Client: What surface of the target, a FRIGIDA-like protein from Trifolieae, does the binder cover?

Consultant: A mostly helical patch that mixes aromatic, aliphatic and charged side chains. All structures and effects on binding discussed here are computed, not measured.

Client: Here is the target sequence: MYLFYFLNGLINCEMFNFVKHLINRKQIVAAVRFSCAYNLDDKDHLVDMLREHVQNVKLICESSCKKTNSIEIKDKARDQEIASLGTVLQCISDNNLESTGQLHKEIDYRILELKAHKGN

And here is the starting minibinder: MIDLSKLTYEELVTLLKEGVEEVKEGKGDVYKIKNYIIHILIHQYIAAKKEGDEEKIEKAFDLAEEVFN

Each mutant is compared with the parent, the best design so far. What does I46->L do in the binder's second helix?

Consultant: The starting design has no reliable placement on the target, so I46 has no known partners. The predicted effect is negative. The mutant also lacks a dependable pose, leaving no contacts to explain the decline.

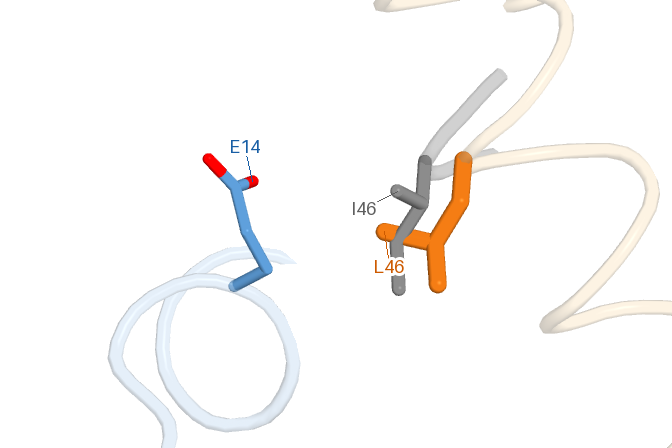
Binder replacement I46->L near target E14, with the old side chain gray, the new one orange and target residues blue. The close-ups each come from a single predicted structure, whose polar contacts are dashed; only those that persist from model to model count as bonds in the text.

Client: And E65->D, in the third helix?

Consultant: E65 likewise has no assignable contacts. The predicted effect is neutral. Shortening the side chain while keeping its charge leaves the placement unresolved, so the parent stays.

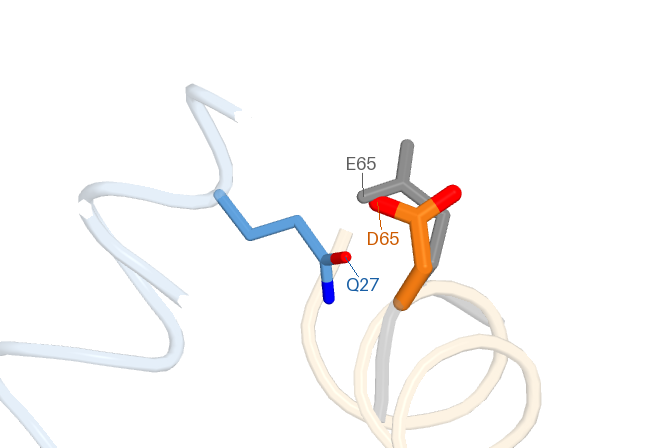
Binder replacement E65->D near target Q27.

Client: What about F61->L, A64->D and F68->H together?

Consultant: All three sit in the third helix, with partners unknown. The set has a negative predicted effect, and the pose remains uncertain. Losing hydrophobic surface may hurt, but no single replacement can be blamed.

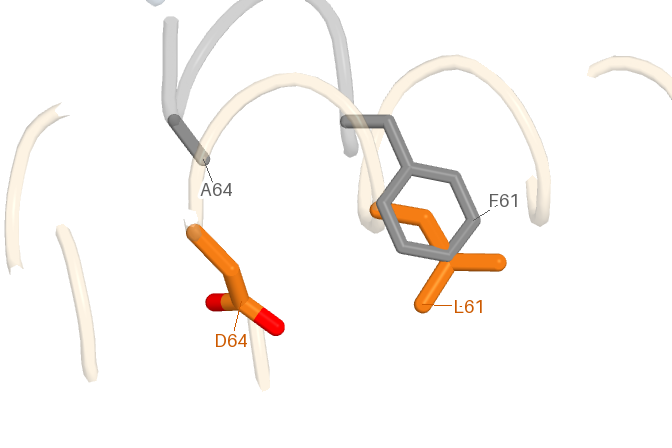
Binder replacements F61->L and A64->D, with the old binder laid onto the new pose and no target residue close enough to draw.

Client: How does K34->Q fare in the second helix?

Consultant: What binder K34 touches is unclear in this parent. Trading its charge for a neutral amide gives a negative predicted effect. With the binder still unplaced, the cause is open.

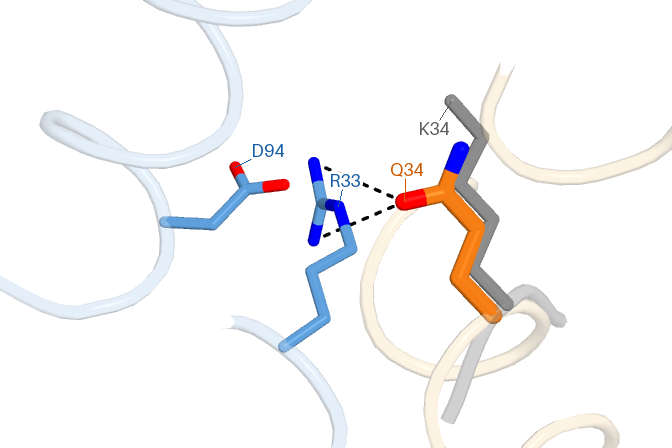
Binder replacement K34->Q near target R33 and D94.

Client: Suppose we combine I38->V, D62->E and A64->S.

Consultant: These span the second and third helices, again without established partners. The predicted effect is essentially nil. No trustworthy pose emerges, and the starting design remains the parent.

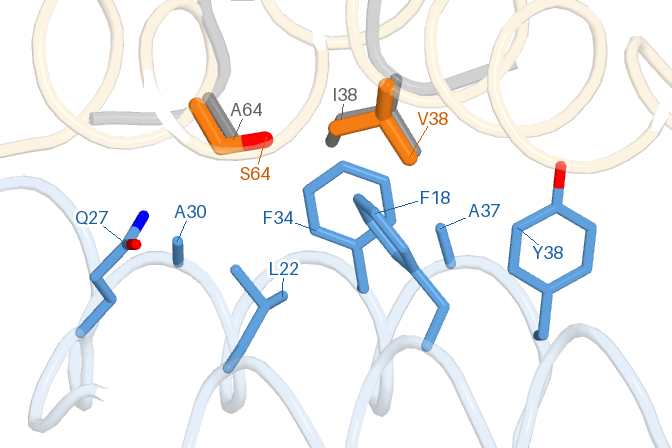
Binder replacements I38->V and A64->S, with target residues including F18, L22, A30 and F34.

Client: And Y31->K, I38->V and I42->A?

Consultant: All lie in the second helix, with no dependable contacts beforehand. The predicted effect is positive, and this mutant becomes the parent. A defined pose appears: binder K31 rests against target D94 and hydrogen-bonds to its backbone, binder V38 meets target F34, and binder A42 nestles against target M15 and Y38. Smaller side chains may let the helix approach more closely. The credit is shared, though I38->V brought no gain in its earlier combination.

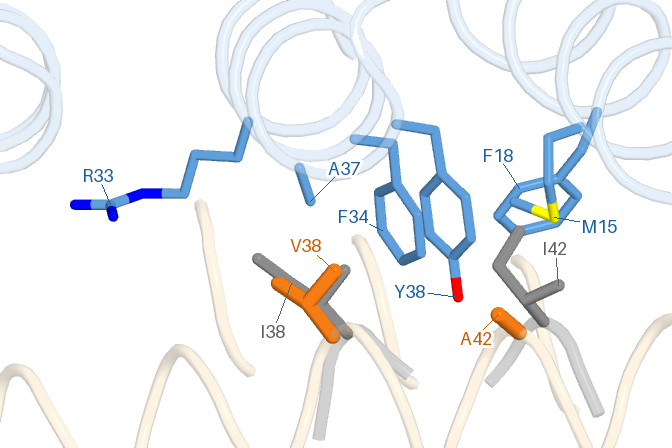
Binder replacements I42->A and I38->V, with target residues including M15, F34 and Y38.

Client: What happens with K49->Y, F61->Y and F68->Y?

Consultant: Binder K49, in the second helix, only grazes target E14. Binder F61 lies against target F18, H21, L22 and R25, with a backbone hydrogen bond to Q27, while binder F68 covers target A30, R33 and F34. The predicted effect is strongly negative, and the pose becomes unreliable. Burying hydroxyls may be costly, as may losing a positive charge near E14, but these causes cannot be separated.

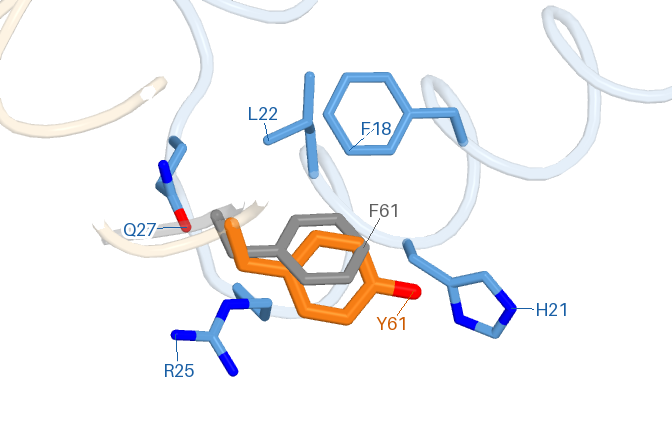
Binder replacement F61->Y among target F18, H21, L22, R25 and Q27.

Client: What about Y45->F alone?

Consultant: Binder Y45, in the second helix, leans on target E14 and F18. Removing its hydroxyl has a large negative predicted effect, and the binder loses its defined placement. The hydroxyl may suit the polar surroundings of E14, although no hydrogen bond is evident to account for such a drop.

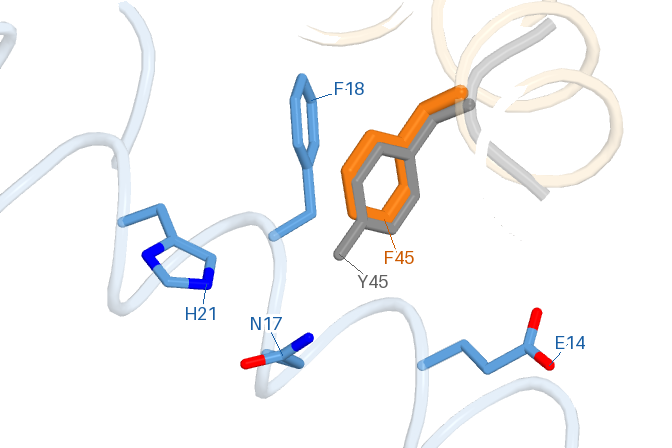
Binder replacement Y45->F near target E14, N17, F18 and H21.

Client: And I46->V?

Consultant: In this parent, binder I46 touches target I11. The predicted effect comes out positive, so V46 is carried forward. It contacts target F6, I11 and E14, and binder Y45 gains contact with target M15. A shorter, beta-branched side chain may seat the helix more snugly. Leucine, which is neither, fared worse, albeit in the starting design.

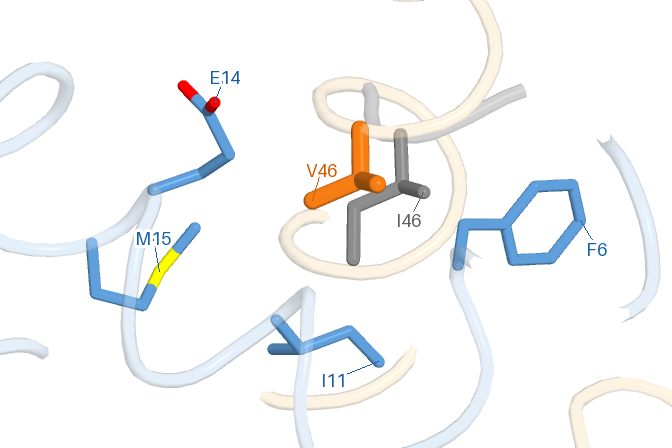
Binder replacement I46->V beside target F6, I11, E14 and M15.

Client: What does K34->L do?

Consultant: Binder K34 now sits close to target R33, pairing two positive charges. Here the predicted effect is strongly positive, and L34 joins the parent. It merely brushes target R33 and D94, so relief of repulsion is a likelier reason than new packing. That may not be everything, since glutamine also removed the charge and did worse, though in a design without a settled pose. Leucine's preference for helices could contribute.

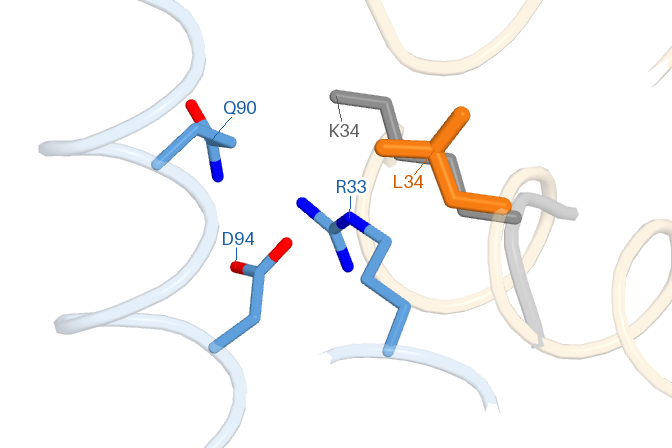
Binder replacement K34->L near target R33, Q90 and D94.

Client: How about K59->E, in the third helix?

Consultant: Binder K59 makes no lasting contact with the target. Reversing its charge has no appreciable predicted effect. E59 makes none either, which probably explains the indifference, and the parent keeps K59.

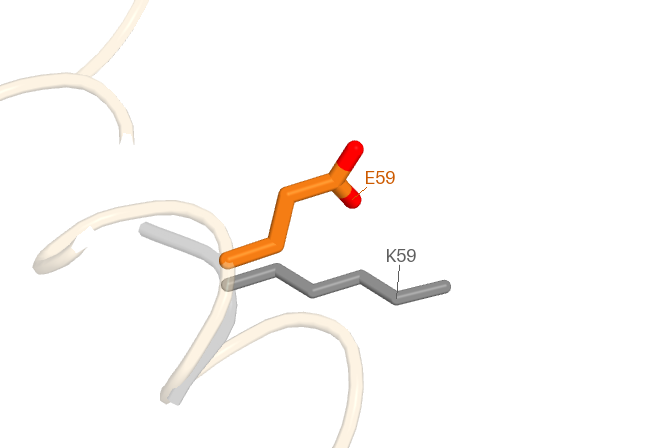
Binder replacement K59->E, with no target residue close enough to draw.

Client: And I33->T, in the second helix?

Consultant: Binder I33 has no consistent target partner. The predicted effect is positive, and T33 is kept. It has no steady partner either, and binder K31 loses its hydrogen bond to the backbone of target D94. The contacts do not explain this gain.

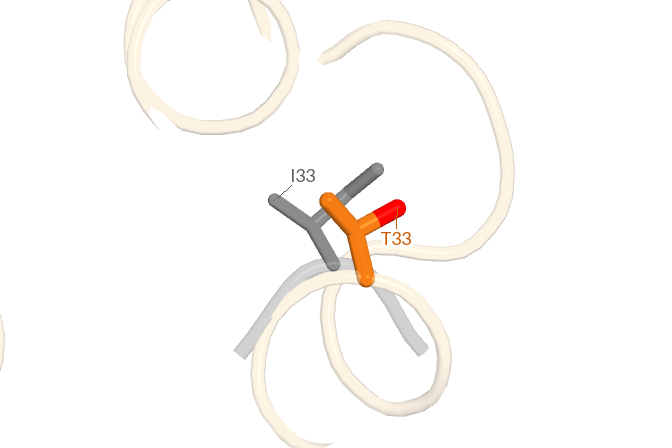
Binder replacement I33->T, with no target residue close enough to draw.

Client: What comes of K31->F?

Consultant: Binder K31 still rests against target D94. The predicted effect is sharply negative, with no credible pose left. A flexible, positive side chain probably suits this acidic spot better than an aromatic ring, consistent with the uncertain placement of the designs carrying Y31.

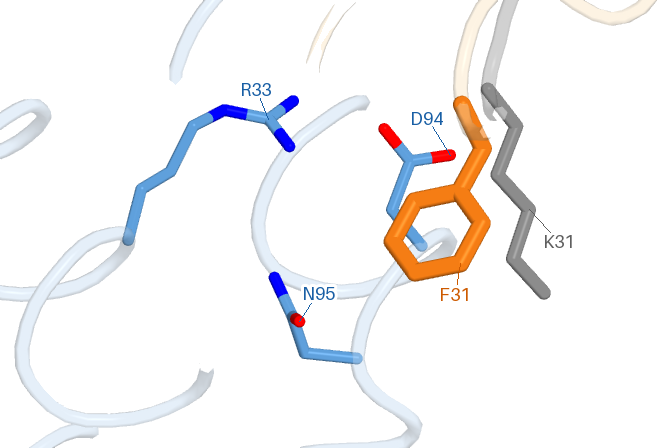
Binder replacement K31->F near target R33, D94 and N95.

Client: And H39->E, in the second helix?

Consultant: Binder H39 both packs against target Y38 and hydrogen-bonds to it. A large negative effect is predicted. E39 keeps a hydrogen bond but loses the packing, and the binder shifts. Its L41 leaves target F34 and its A42 leaves target M15 and Y38, both moving onto target F18, while binder Y45 picks up target N17. The histidine ring seems to hold the helix in position as a hydrogen bond alone cannot.

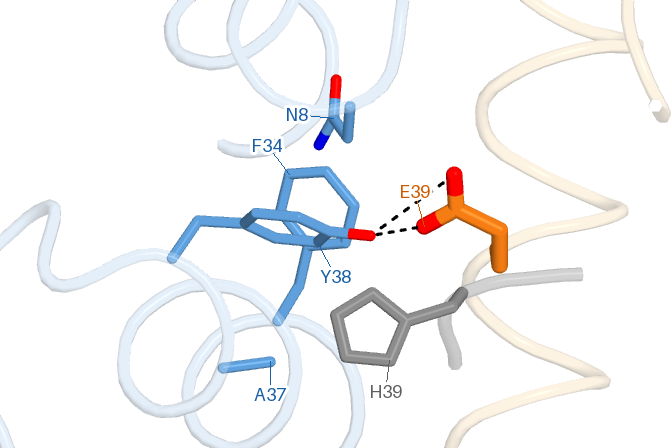
Binder replacement H39->E near target N8, F34, A37 and Y38.

Client: What about V38->L?

Consultant: Binder V38 sits against target F34. For this mutant the predicted effect is heavily negative. L38 touches both R33 and F34 of the target, and binder K31 regains its hydrogen bond to the D94 backbone, so extra contacts need not mean a better design. The longer side chain may crowd a space that fits valine.

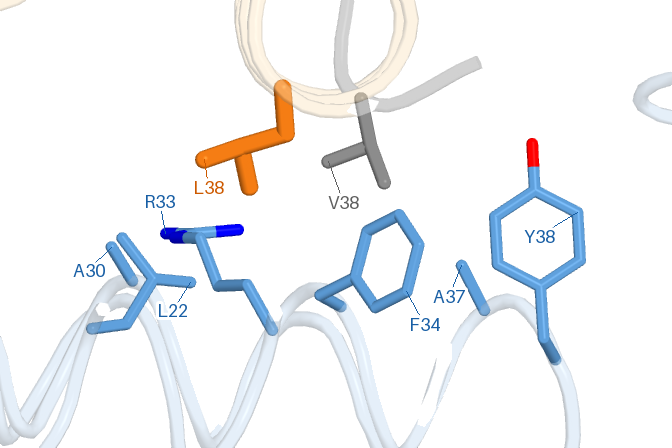
Binder replacement V38->L, with target residues including A30, R33, F34 and Y38.

Client: And A64->V?

Consultant: Binder A64, in the third helix, lightly touches target L22, Q27 and A30. The predicted effect is negative by a wide margin. The pose shifts, V64 holds no steady contact, and binder Y45 loses target M15. There is probably little room here, and valine also suits helices less well than alanine. Aspartate and serine appeared only in combinations without a reliable pose, so they add little evidence.

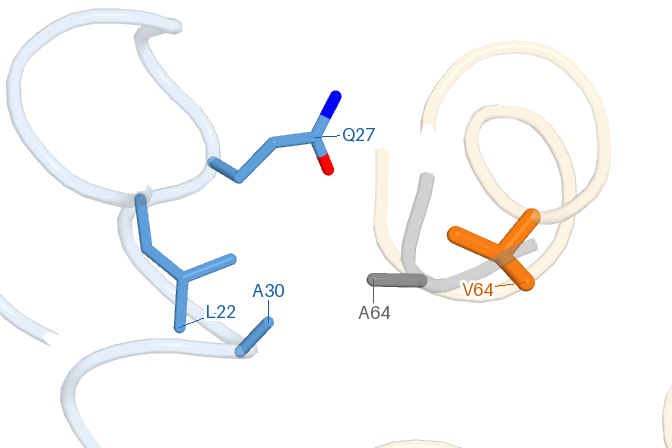
Binder replacement A64->V near target L22, Q27 and A30.

Client: Which design is best overall?

Consultant: The one carrying Y31->K, I33->T, K34->L, I38->V, I42->A and I46->V. It is predicted to bind far better than the start, with a confidently modelled interface.

Its sequence is: MIDLSKLTYEELVTLLKEGVEEVKEGKGDVKKTLNYIVHILAHQYVAAKKEGDEEKIEKAFDLAEEVFN

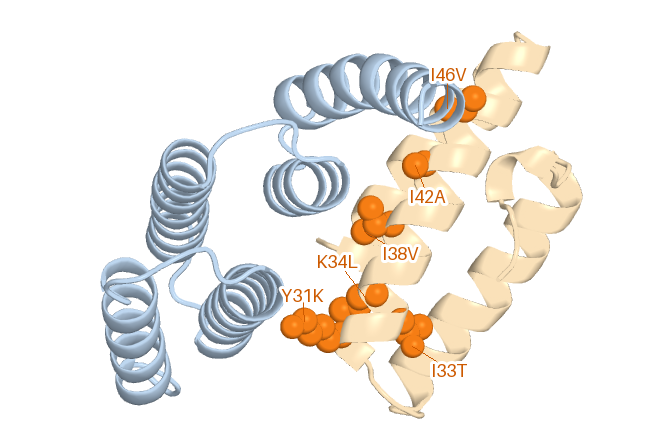
The whole final complex, with the target pale blue, the binder pale orange and side chains that differ from the start as orange spheres.

Client: So what does this target want from a binder?

Consultant: The predictions favor two helices laid over its hydrophobic patch. From the binder's second helix, they favor compact side chains: V38 against target F34, A42 against target M15 and Y38, and V46 beside target E14. They also favor rings with polar groups, H39 on target Y38 and Y45 on target M15 and F18. From the third helix, F61 covers target F18, H21, L22 and R25, and F68 covers target A30, R33 and F34, though neither phenylalanine is tested alone.

Around the edge, the predictions favor a binder lysine at 31 by target D94 and leucine at 34 near target R33. The final model also has salt bridges from binder K49 to target E14 and from binder E58 to target R25. On the binder, the predictions argue against an aromatic at 31, a positive charge at 34, leucine at 38, glutamate at 39, losing the hydroxyl at 45 and added bulk at 64.